# Mutating a minibinder against a four-helix bundle protein

The target was a four-helix bundle protein from an Acidobacteriota bacterium, and its binding site lay along the surfaces of its helices.

Target sequence: MSGKYEDLKVWQKAFQLTLLVYKETQCFPRHEMYGLTNQLRRAAVSIPSNIAEGKGKTSDRDFAVFLCHSRASLHELETQSLIAEQLGYWQGTAAAAVKSLTAKTGKMLNGLISAMRPDRAERKPLKAVG

Starting minibinder, 68 residues: MSEAQELLQDMLKDAEAQGLTRVAEKVRKGLNNPKKVKAFEKFLNPPYKSADDAVDAAEDVLKLFAKN

Co-folded model of the target and the binder:
């Protein structure tokens, strides 16, 4: 009964990122539990979730919509990660690892989104499809 | 309850609160599987020497959690 979304490299990277965010936010001050910690964790789990939801759709266009939602959550995570660094909650190895997985996931999302909408990437006139 | 189990419980609660059923299912199955809990515990400790090592460690946990 396993879905095919587990085979997607982008889903795998997004899940890795989620695991890492939960690990690396353990050290945040307790007063952030309903603030920055919560926001980072919510953004993180949303990324693989939208990829999986989109994979279950019947069309590439619908899949691409969910992939764009994942990318939006990833950008949110990226901003919140920068805030965590500026506040001194993340640094060194932790910050670098999160940044690395965020960048890799972003590249994969952009590539997959482009693949799902080839007519946009090529800019061909639709009337010429004959 | 171990630190690993508590953090997986937090992840499950967060996913369920957002209605993220597919991620919640993966986390719940992991929480109920001693091998997956132990793999996650190993991932939480020790601190990694480099970002690449931390990423590789997360990949090892992912591969186990992605299996049914």
């Amino acid at each position: 009964m396993s879905g095919k979304y587990e085979d997607l490299k982008v889903w795998q990277k997004a899940f890795q990122l989620t695991l890492l965010v939960y690990k690396e936010t353990q050290c945040f001050p307790r007063h952030e539990m309903y603030g920055l910690t919560n926001q980072l964790r919510r953004a993180a789990v949303s990324i693989p979730s939208n990829i999986a939801e989109g994979k279950g759709k019947t069309s590439d266009r619908d899949f691409a919509v969910f992939l764009c939602h994942s990318r939006a959550s990833l950008h949110e995570l990226e901003t919140q990660s920068l805030i965590a660094e500026q506040l001194g909650y993340w640094q060194g190895t932790a910050a670098a690892a999160v940044k690395s997985l965020t960048a890799k996931t972003g590249k994969m999302l952009n590539g997959l989104i482009s693949a799902m909408r080839p007519d946009r990437a090529e800019r061909k006139p639709l009337k010429a499809v004959g | 309850m171990s630190e690993a189990q508590e953090l997986l419980q937090d992840m499950l609660k967060d996913a369920e609160a957002q209605g993220l059923t597919r991620v919640a299912e993966k986390v719940r199955k992991g929480l109920n599987n001693p091998k997956k809990v132990k793999a996650f515990e190993k991932f939480l400790n020790p601190p990694y020497k480099s970002a690449d090592d931390a990423v590789d460690a997360a990949e090892d946990v992912l591969k186990l959690f992605a299996k049914n």

The site included aromatic and aliphatic target residues such as W11, F15, L19 and Y22. A second stretch of the target ran from N38 to E53, and a third from T93 to K104. The binder met these surfaces with four helices and the loops between them.

All structures and effects on binding described here were computed predictions, plausible perhaps, but never measured. Each mutant was made from the running best, initially the starting design, and compared with it.

Mutant 1. K26G with F65V gave a large predicted loss. In binder helix 2, K26 had formed a salt bridge with target E6 and rested against target F15, which F65 also reached from helix 4. Neither smaller replacement kept a steady contact, suggesting that covering this patch mattered.

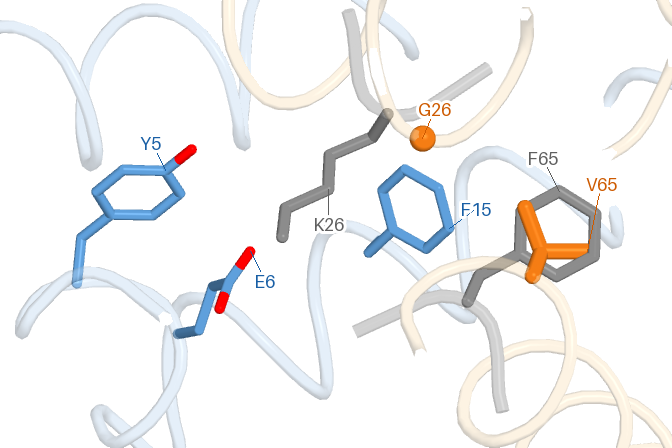
K26G and F65V near target Y5, E6 and F15, with old side chains gray, new ones orange and target residues blue. In every panel, a dashed line is a polar contact in that particular model; the text follows the consensus of the predictions, so the two can differ.

Mutant 2. With M11I, Q18A, L20K and A66I, predicted affinity fell sharply. In binder helix 1, I11 lost target L19 and A18 scarcely reached target R42. The loop lysine kept leucine's contacts with target V45 and S49, but brought a charge beside a nonpolar side chain. These changes apparently outweighed I66 settling against target W11.

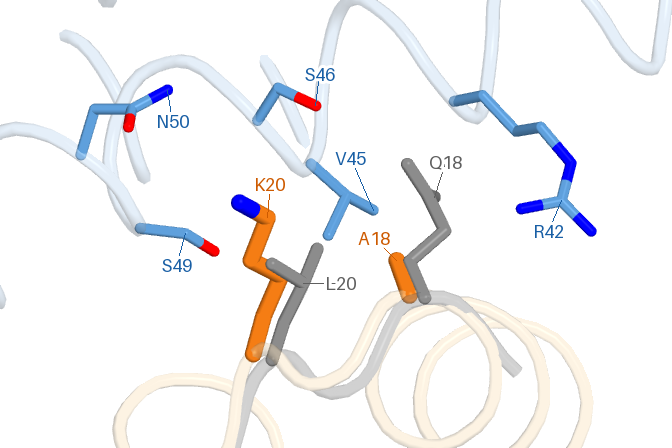
L20K and Q18A beside target R42, V45, S46 and S49.

Mutant 3. F40Y, A54F, A58S and L62Y were expected to hurt considerably. The three new hydroxyls made hydrogen bonds to target Q12, Q16 and the backbone of L19. However, binder F43 and L44 lost their backbone hydrogen bonds to target K23, so the new bonds may have come at the expense of the existing fit.

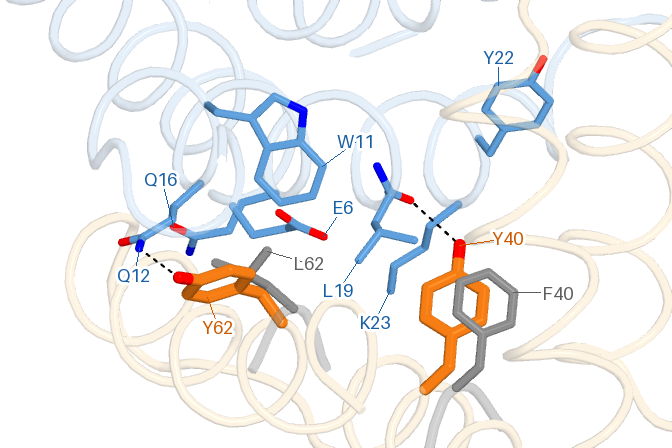
L62Y and F40Y with target W11, Q12, Q16, L19 and K23.

Mutant 4. E3L and L44Q brought a large predicted loss. Binder position 3 only grazed target Q26 before and after. In helix 3, Q44 traded leucine's packing and backbone hydrogen bond with target K23 for a hydrogen bond to target Q26. Binder F43 and Y48 also lost interactions with that lysine, a plausible source of the damage.

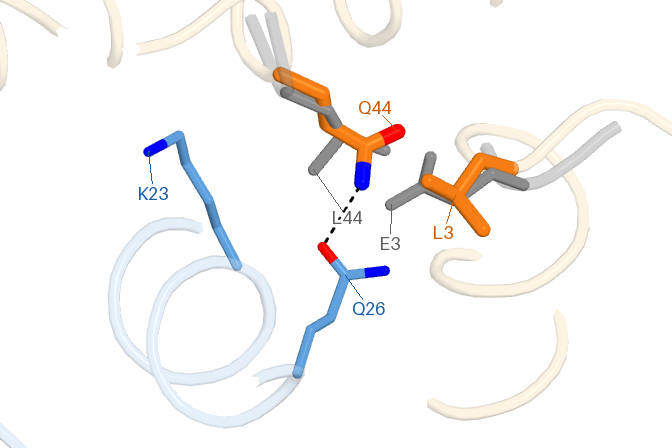
L44Q and E3L near target K23 and Q26.

Mutant 5. L7G plus F43M lowered predicted affinity steeply. Glycine gave up nearly all of leucine's contact with target Y22 and Q26, and it generally destabilizes helices. Binder M43 still lay against target L19, L20 and K23, but without the backbone hydrogen bond to the lysine.

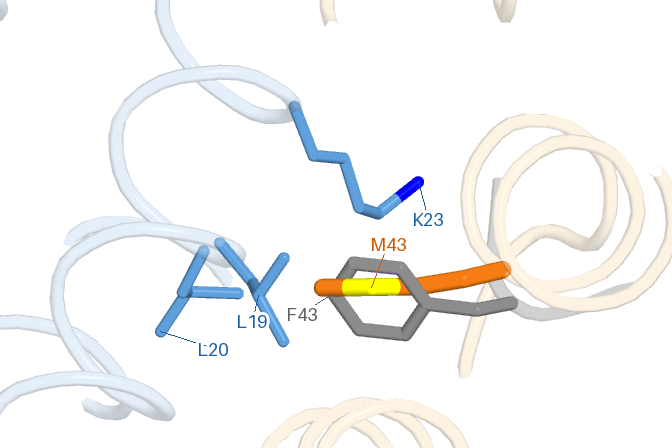
F43M against target L19, L20 and K23.

Mutant 6. For F43W with A51I, the predicted loss was large. Binder F43 had fitted against target L19, L20 and K23, and A51 in helix 4 against target A96 and A97. Both replacements were bulkier and might have crowded the interface, but the complex was modelled too uncertainly to tell.

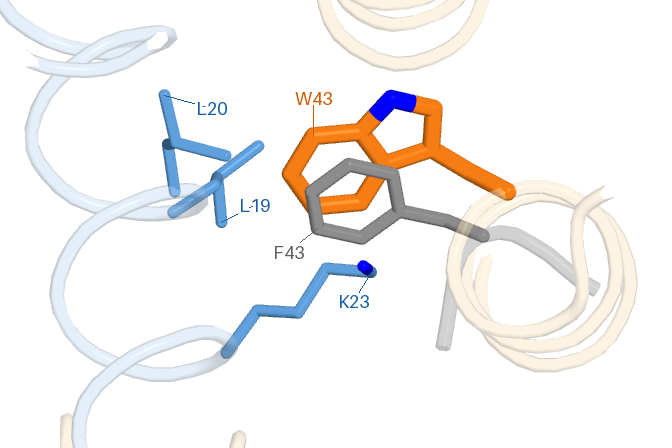
F43W with target L19, L20 and K23.

Mutant 7. L7V and F40I were expected to hurt badly. Binder V7 touched target L19, Y22 and K23, and I40 in helix 3 retained target L19. Binder F43 and Y48, however, came away from target K23, hinting that the branched replacements had disturbed their neighbors.

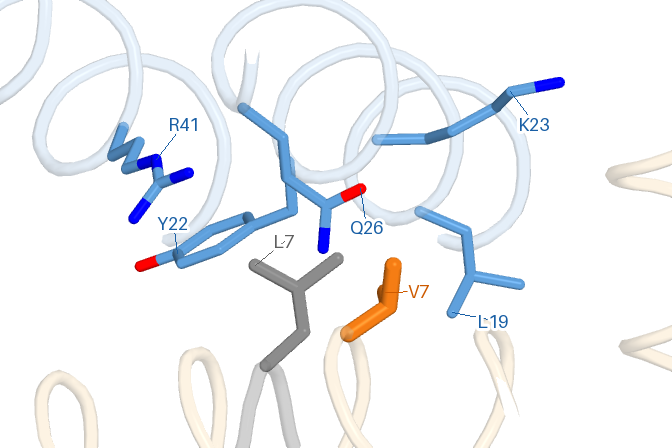
L7V among target L19, Y22, K23 and Q26.

Mutant 8. After E59Y and L62Y, predicted affinity fell. Both tyrosines in binder helix 4 kept the old partners: target Q16 for position 59, and target W11, Q12, F15 and Q16 for position 62. The contacts did not explain the decline.

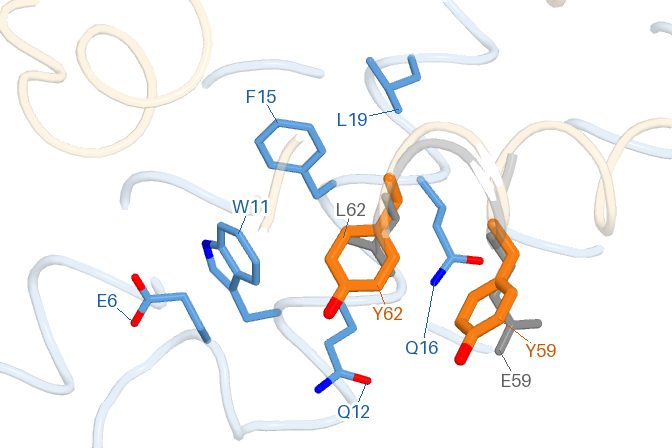
L62Y and E59Y beside target W11, Q12, F15 and Q16.

Mutant 9. V23M with V55E gave a predicted gain. In binder helix 2, the longer methionine kept target P48 and exchanged target S49 for F15, a suitable nonpolar partner. In helix 4, E55 still touched target L101 while adding a hydrogen bond to target S100 and a salt bridge to target K104. Either mutation could have been responsible, and both were carried forward in the new running best.

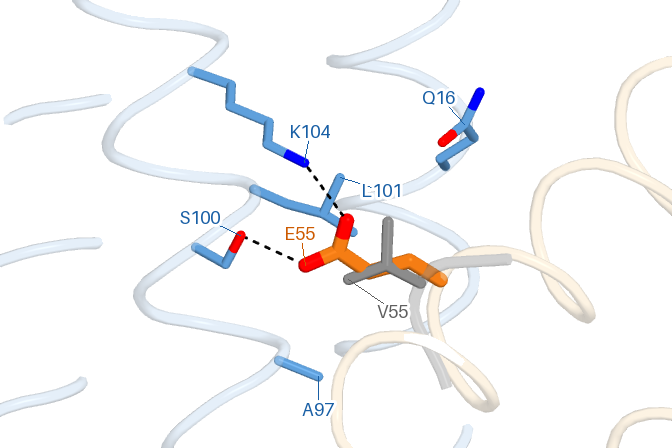
V55E near target A97, S100, L101 and K104.

Mutant 10. Combining L7K, Q18R, L20H and M23E made predicted affinity fall sharply. Three nonpolar binder residues became polar or charged, including the methionine that had met target F15 and P48. No reliable arrangement of the complex emerged, so the new contacts could not be interpreted.

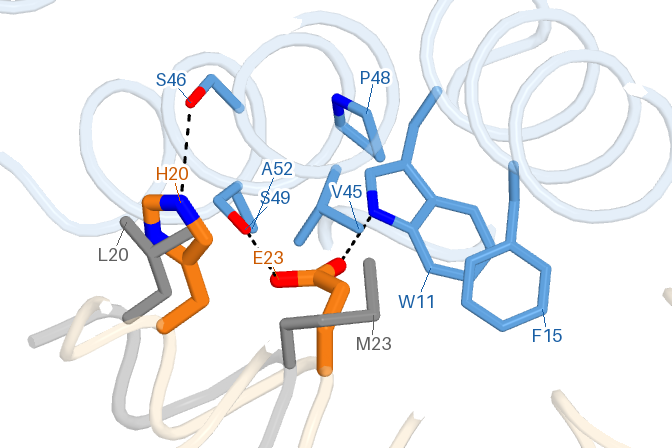
M23E and L20H with target F15, V45, P48 and S49.

Mutant 11. Q18K and K63E were expected to hurt. Binder K18 exchanged a hydrogen bond to the backbone of target R42 for one to target S46, while position 63 stayed out of steady contact. A positive charge beside that arginine may have been unfavorable, even though binder D14 gained a salt bridge to it.

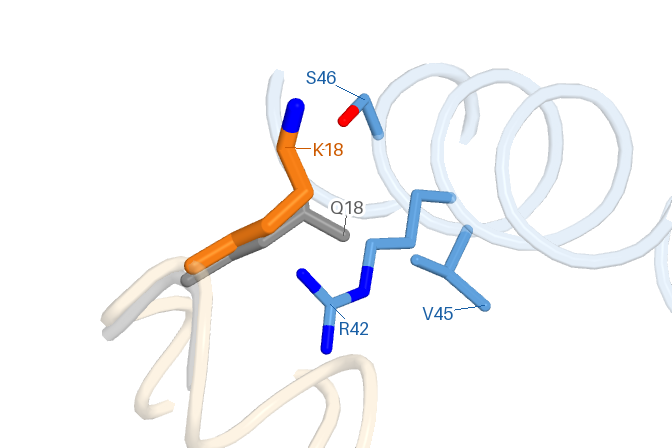
Q18K beside target R42, V45 and S46.

Mutant 12. L20F, L44D, A51G and A54P produced a large predicted loss. Binder positions 44 and 51 let go of target K23, A96 and A97, and the binder docked differently, with F20 against target D60, L112, A115 and M116. Glycine and proline may also have unsettled binder helix 4.

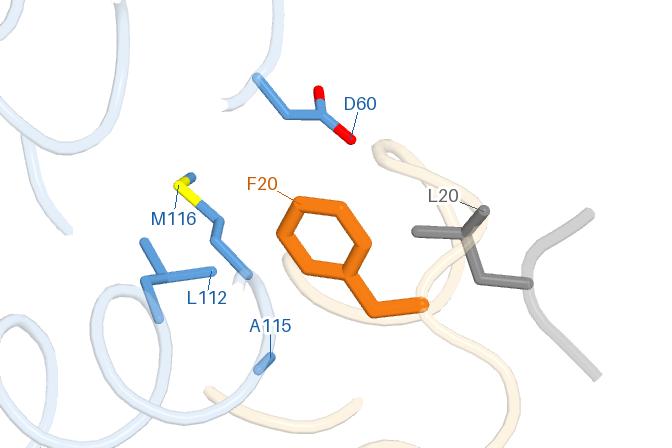
L20F near target D60, L112, A115 and M116, with the old binder overlaid on the new arrangement.

Mutant 13. With M23W and E55D, predicted affinity dropped far. Tryptophan added contacts with target T18 and V45, and aspartate formed salt bridges with target K13 and K104. Yet the hydrogen bond to target S100 vanished, as did binder Q18's bond to target R42 and binder R22's salt bridge to target E53. The bulky ring may have displaced its neighbors.

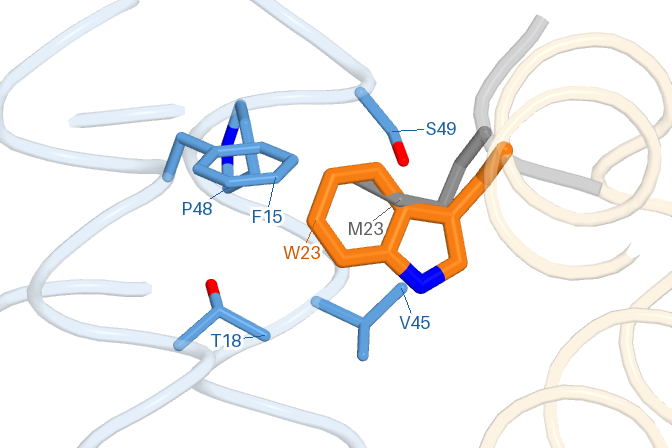
M23W among target F15, T18, V45 and P48.

Mutant 14. M23Q, K26V, A51P and E55R were expected to hurt greatly. Binder Q23 left target F15 and hydrogen-bonded to target W11, V26 lost the salt bridge to target E6, and P51 kept alanine's contacts. Binder R55 sat close to target K104, probably turning an attraction into a repulsion.

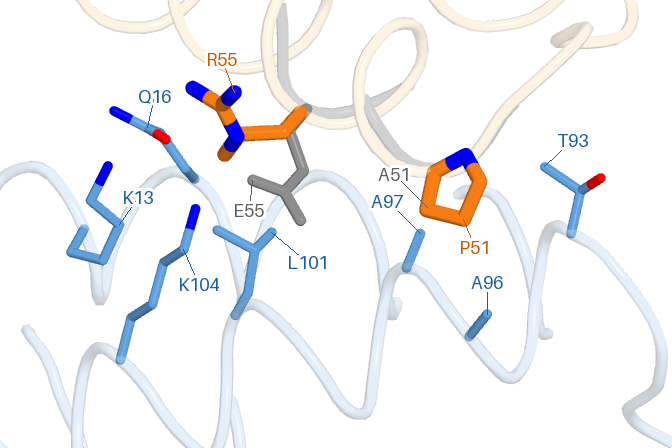
E55R and A51P near target A96, A97, L101 and K104.

Mutant 15. L20I and S50E, both in binder loops, led to a predicted loss. Isoleucine kept target S49 but lost target V45, and nearby binder R22 lost its salt bridge to target E53. Position 50 merely brushed target T93 either way, making the change at 20 the likelier cause.

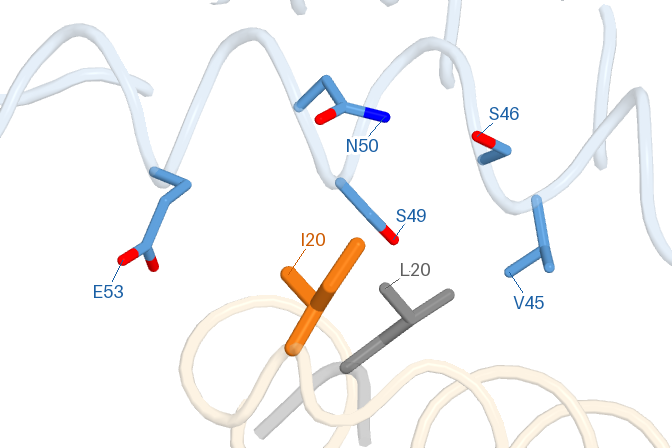
L20I beside target V45, S49 and E53.

Mutant 16. L7I together with A51E reduced predicted affinity. Binder I7 still met target Y22 and Q26, and E51 still met target A96 and A97. The contacts offered no clear explanation, although two alanines would do little to accommodate a charge.

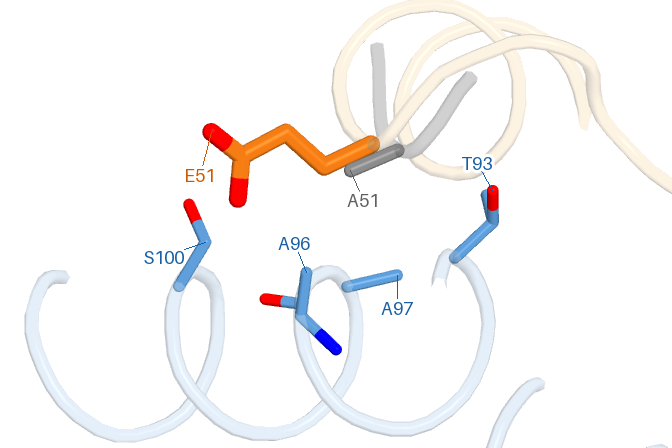
A51E with target T93, A96, A97 and S100.

Mutant 17. L7Q, R22E, K26F and A66L were expected to help. Binder F26 gave up the salt bridge to target E6 but lay against target W11 and F15, aromatic neighbors that plausibly suited its ring. Binder E22 replaced a salt bridge to target E53 with backbone hydrogen bonds to target Y5 and E53. Binder Q7 retained target Y22, L66 retained target E6, and Q18 gained a hydrogen bond to target S46. All four mutations entered the running best, their separate contributions unresolved.

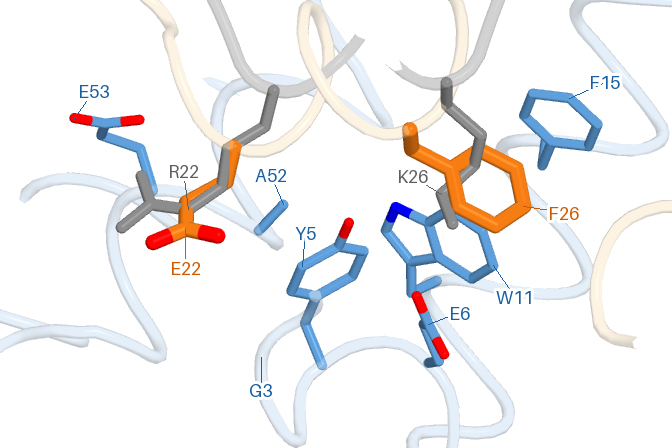
K26F and R22E near target Y5, E6, W11, F15 and E53.

Mutant 18. With D14L and L20A, predicted affinity rose. In binder helix 1, D14 had touched target V45, whereas leucine also reached target R41 and R42, whose side chains offer nonpolar stems beneath their charged tips. The smaller binder A20 kept target S49 and released target E53. Broader packing at 14 was a plausible reason, but the mutations were tested only together, and both were carried forward.

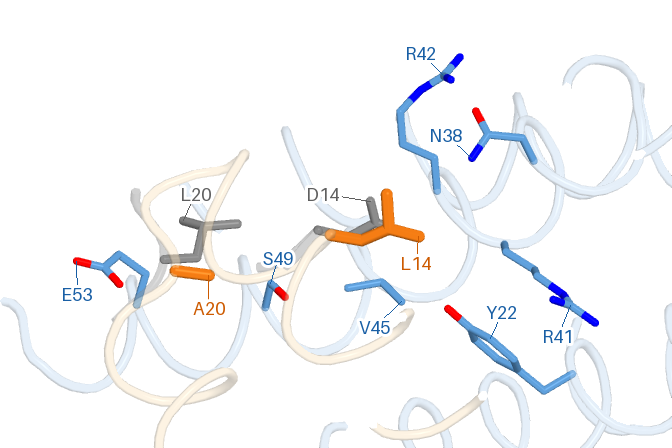
D14L and L20A beside target R41, R42, V45, S49 and E53.

Mutant 19. F40A and N45H left predicted affinity essentially unchanged. In binder helix 3, A40 lost contact with target L19, while position 45 remained at the fringe of target K23. Binder F43 and V61 also covered target L19, perhaps making the ring dispensable. Neither mutation was kept.

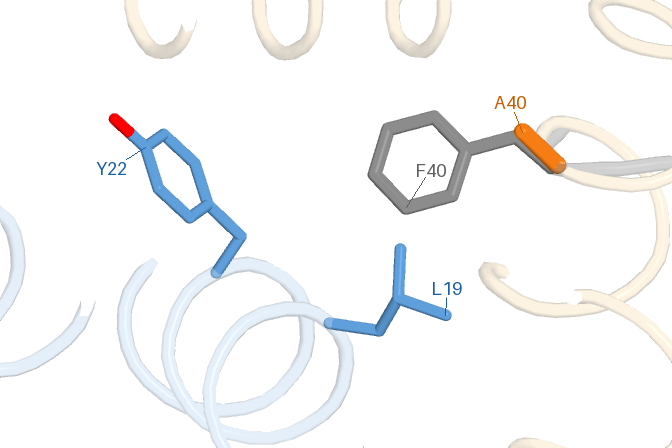
F40A near target L19 and Y22.

The overall best was mutant 18, which carried L7Q, D14L, L20A, R22E, V23M, K26F, V55E and A66L. It showed a large predicted gain over the start, with a confidently modelled interface.

Final sequence: MSEAQEQLQDMLKLAEAQGATEMAEFVRKGLNNPKKVKAFEKFLNPPYKSADDAEDAAEDVLKLFLKN

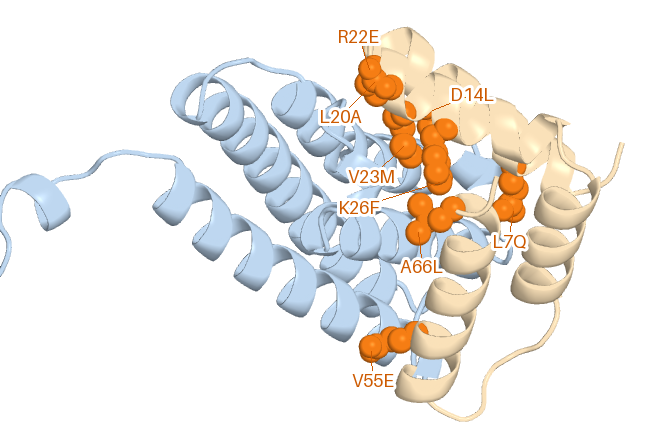
The final complex, with the target pale blue, the binder pale orange and side chains differing from the start as orange spheres.

Overall, the predictions favored nonpolar cover for the target's W11, F15 and L19, supplied by binder M11, M23, F26, F43, V61, L62 and F65. Along the target's R41 to S49 stretch, they favored leucine at binder position 14, a hydrogen-bonding glutamine at 18 and a small alanine at 20. They also favored keeping binder F43, L44 and Y48 around target K23, alanine at 51 opposite target A96 and A97, and glutamate at 55 to reach target S100 and K104.

Every mutant combined mutations, so these preferences remained inferences. The predictions argued against glycine or valine at binder position 26, polar residues or tryptophan at 23, positive charges at 18 or 55, and replacing F43, L44 or A51. They favored side chains that fitted the target's nonpolar patches while leaving the hold on target K23 largely intact.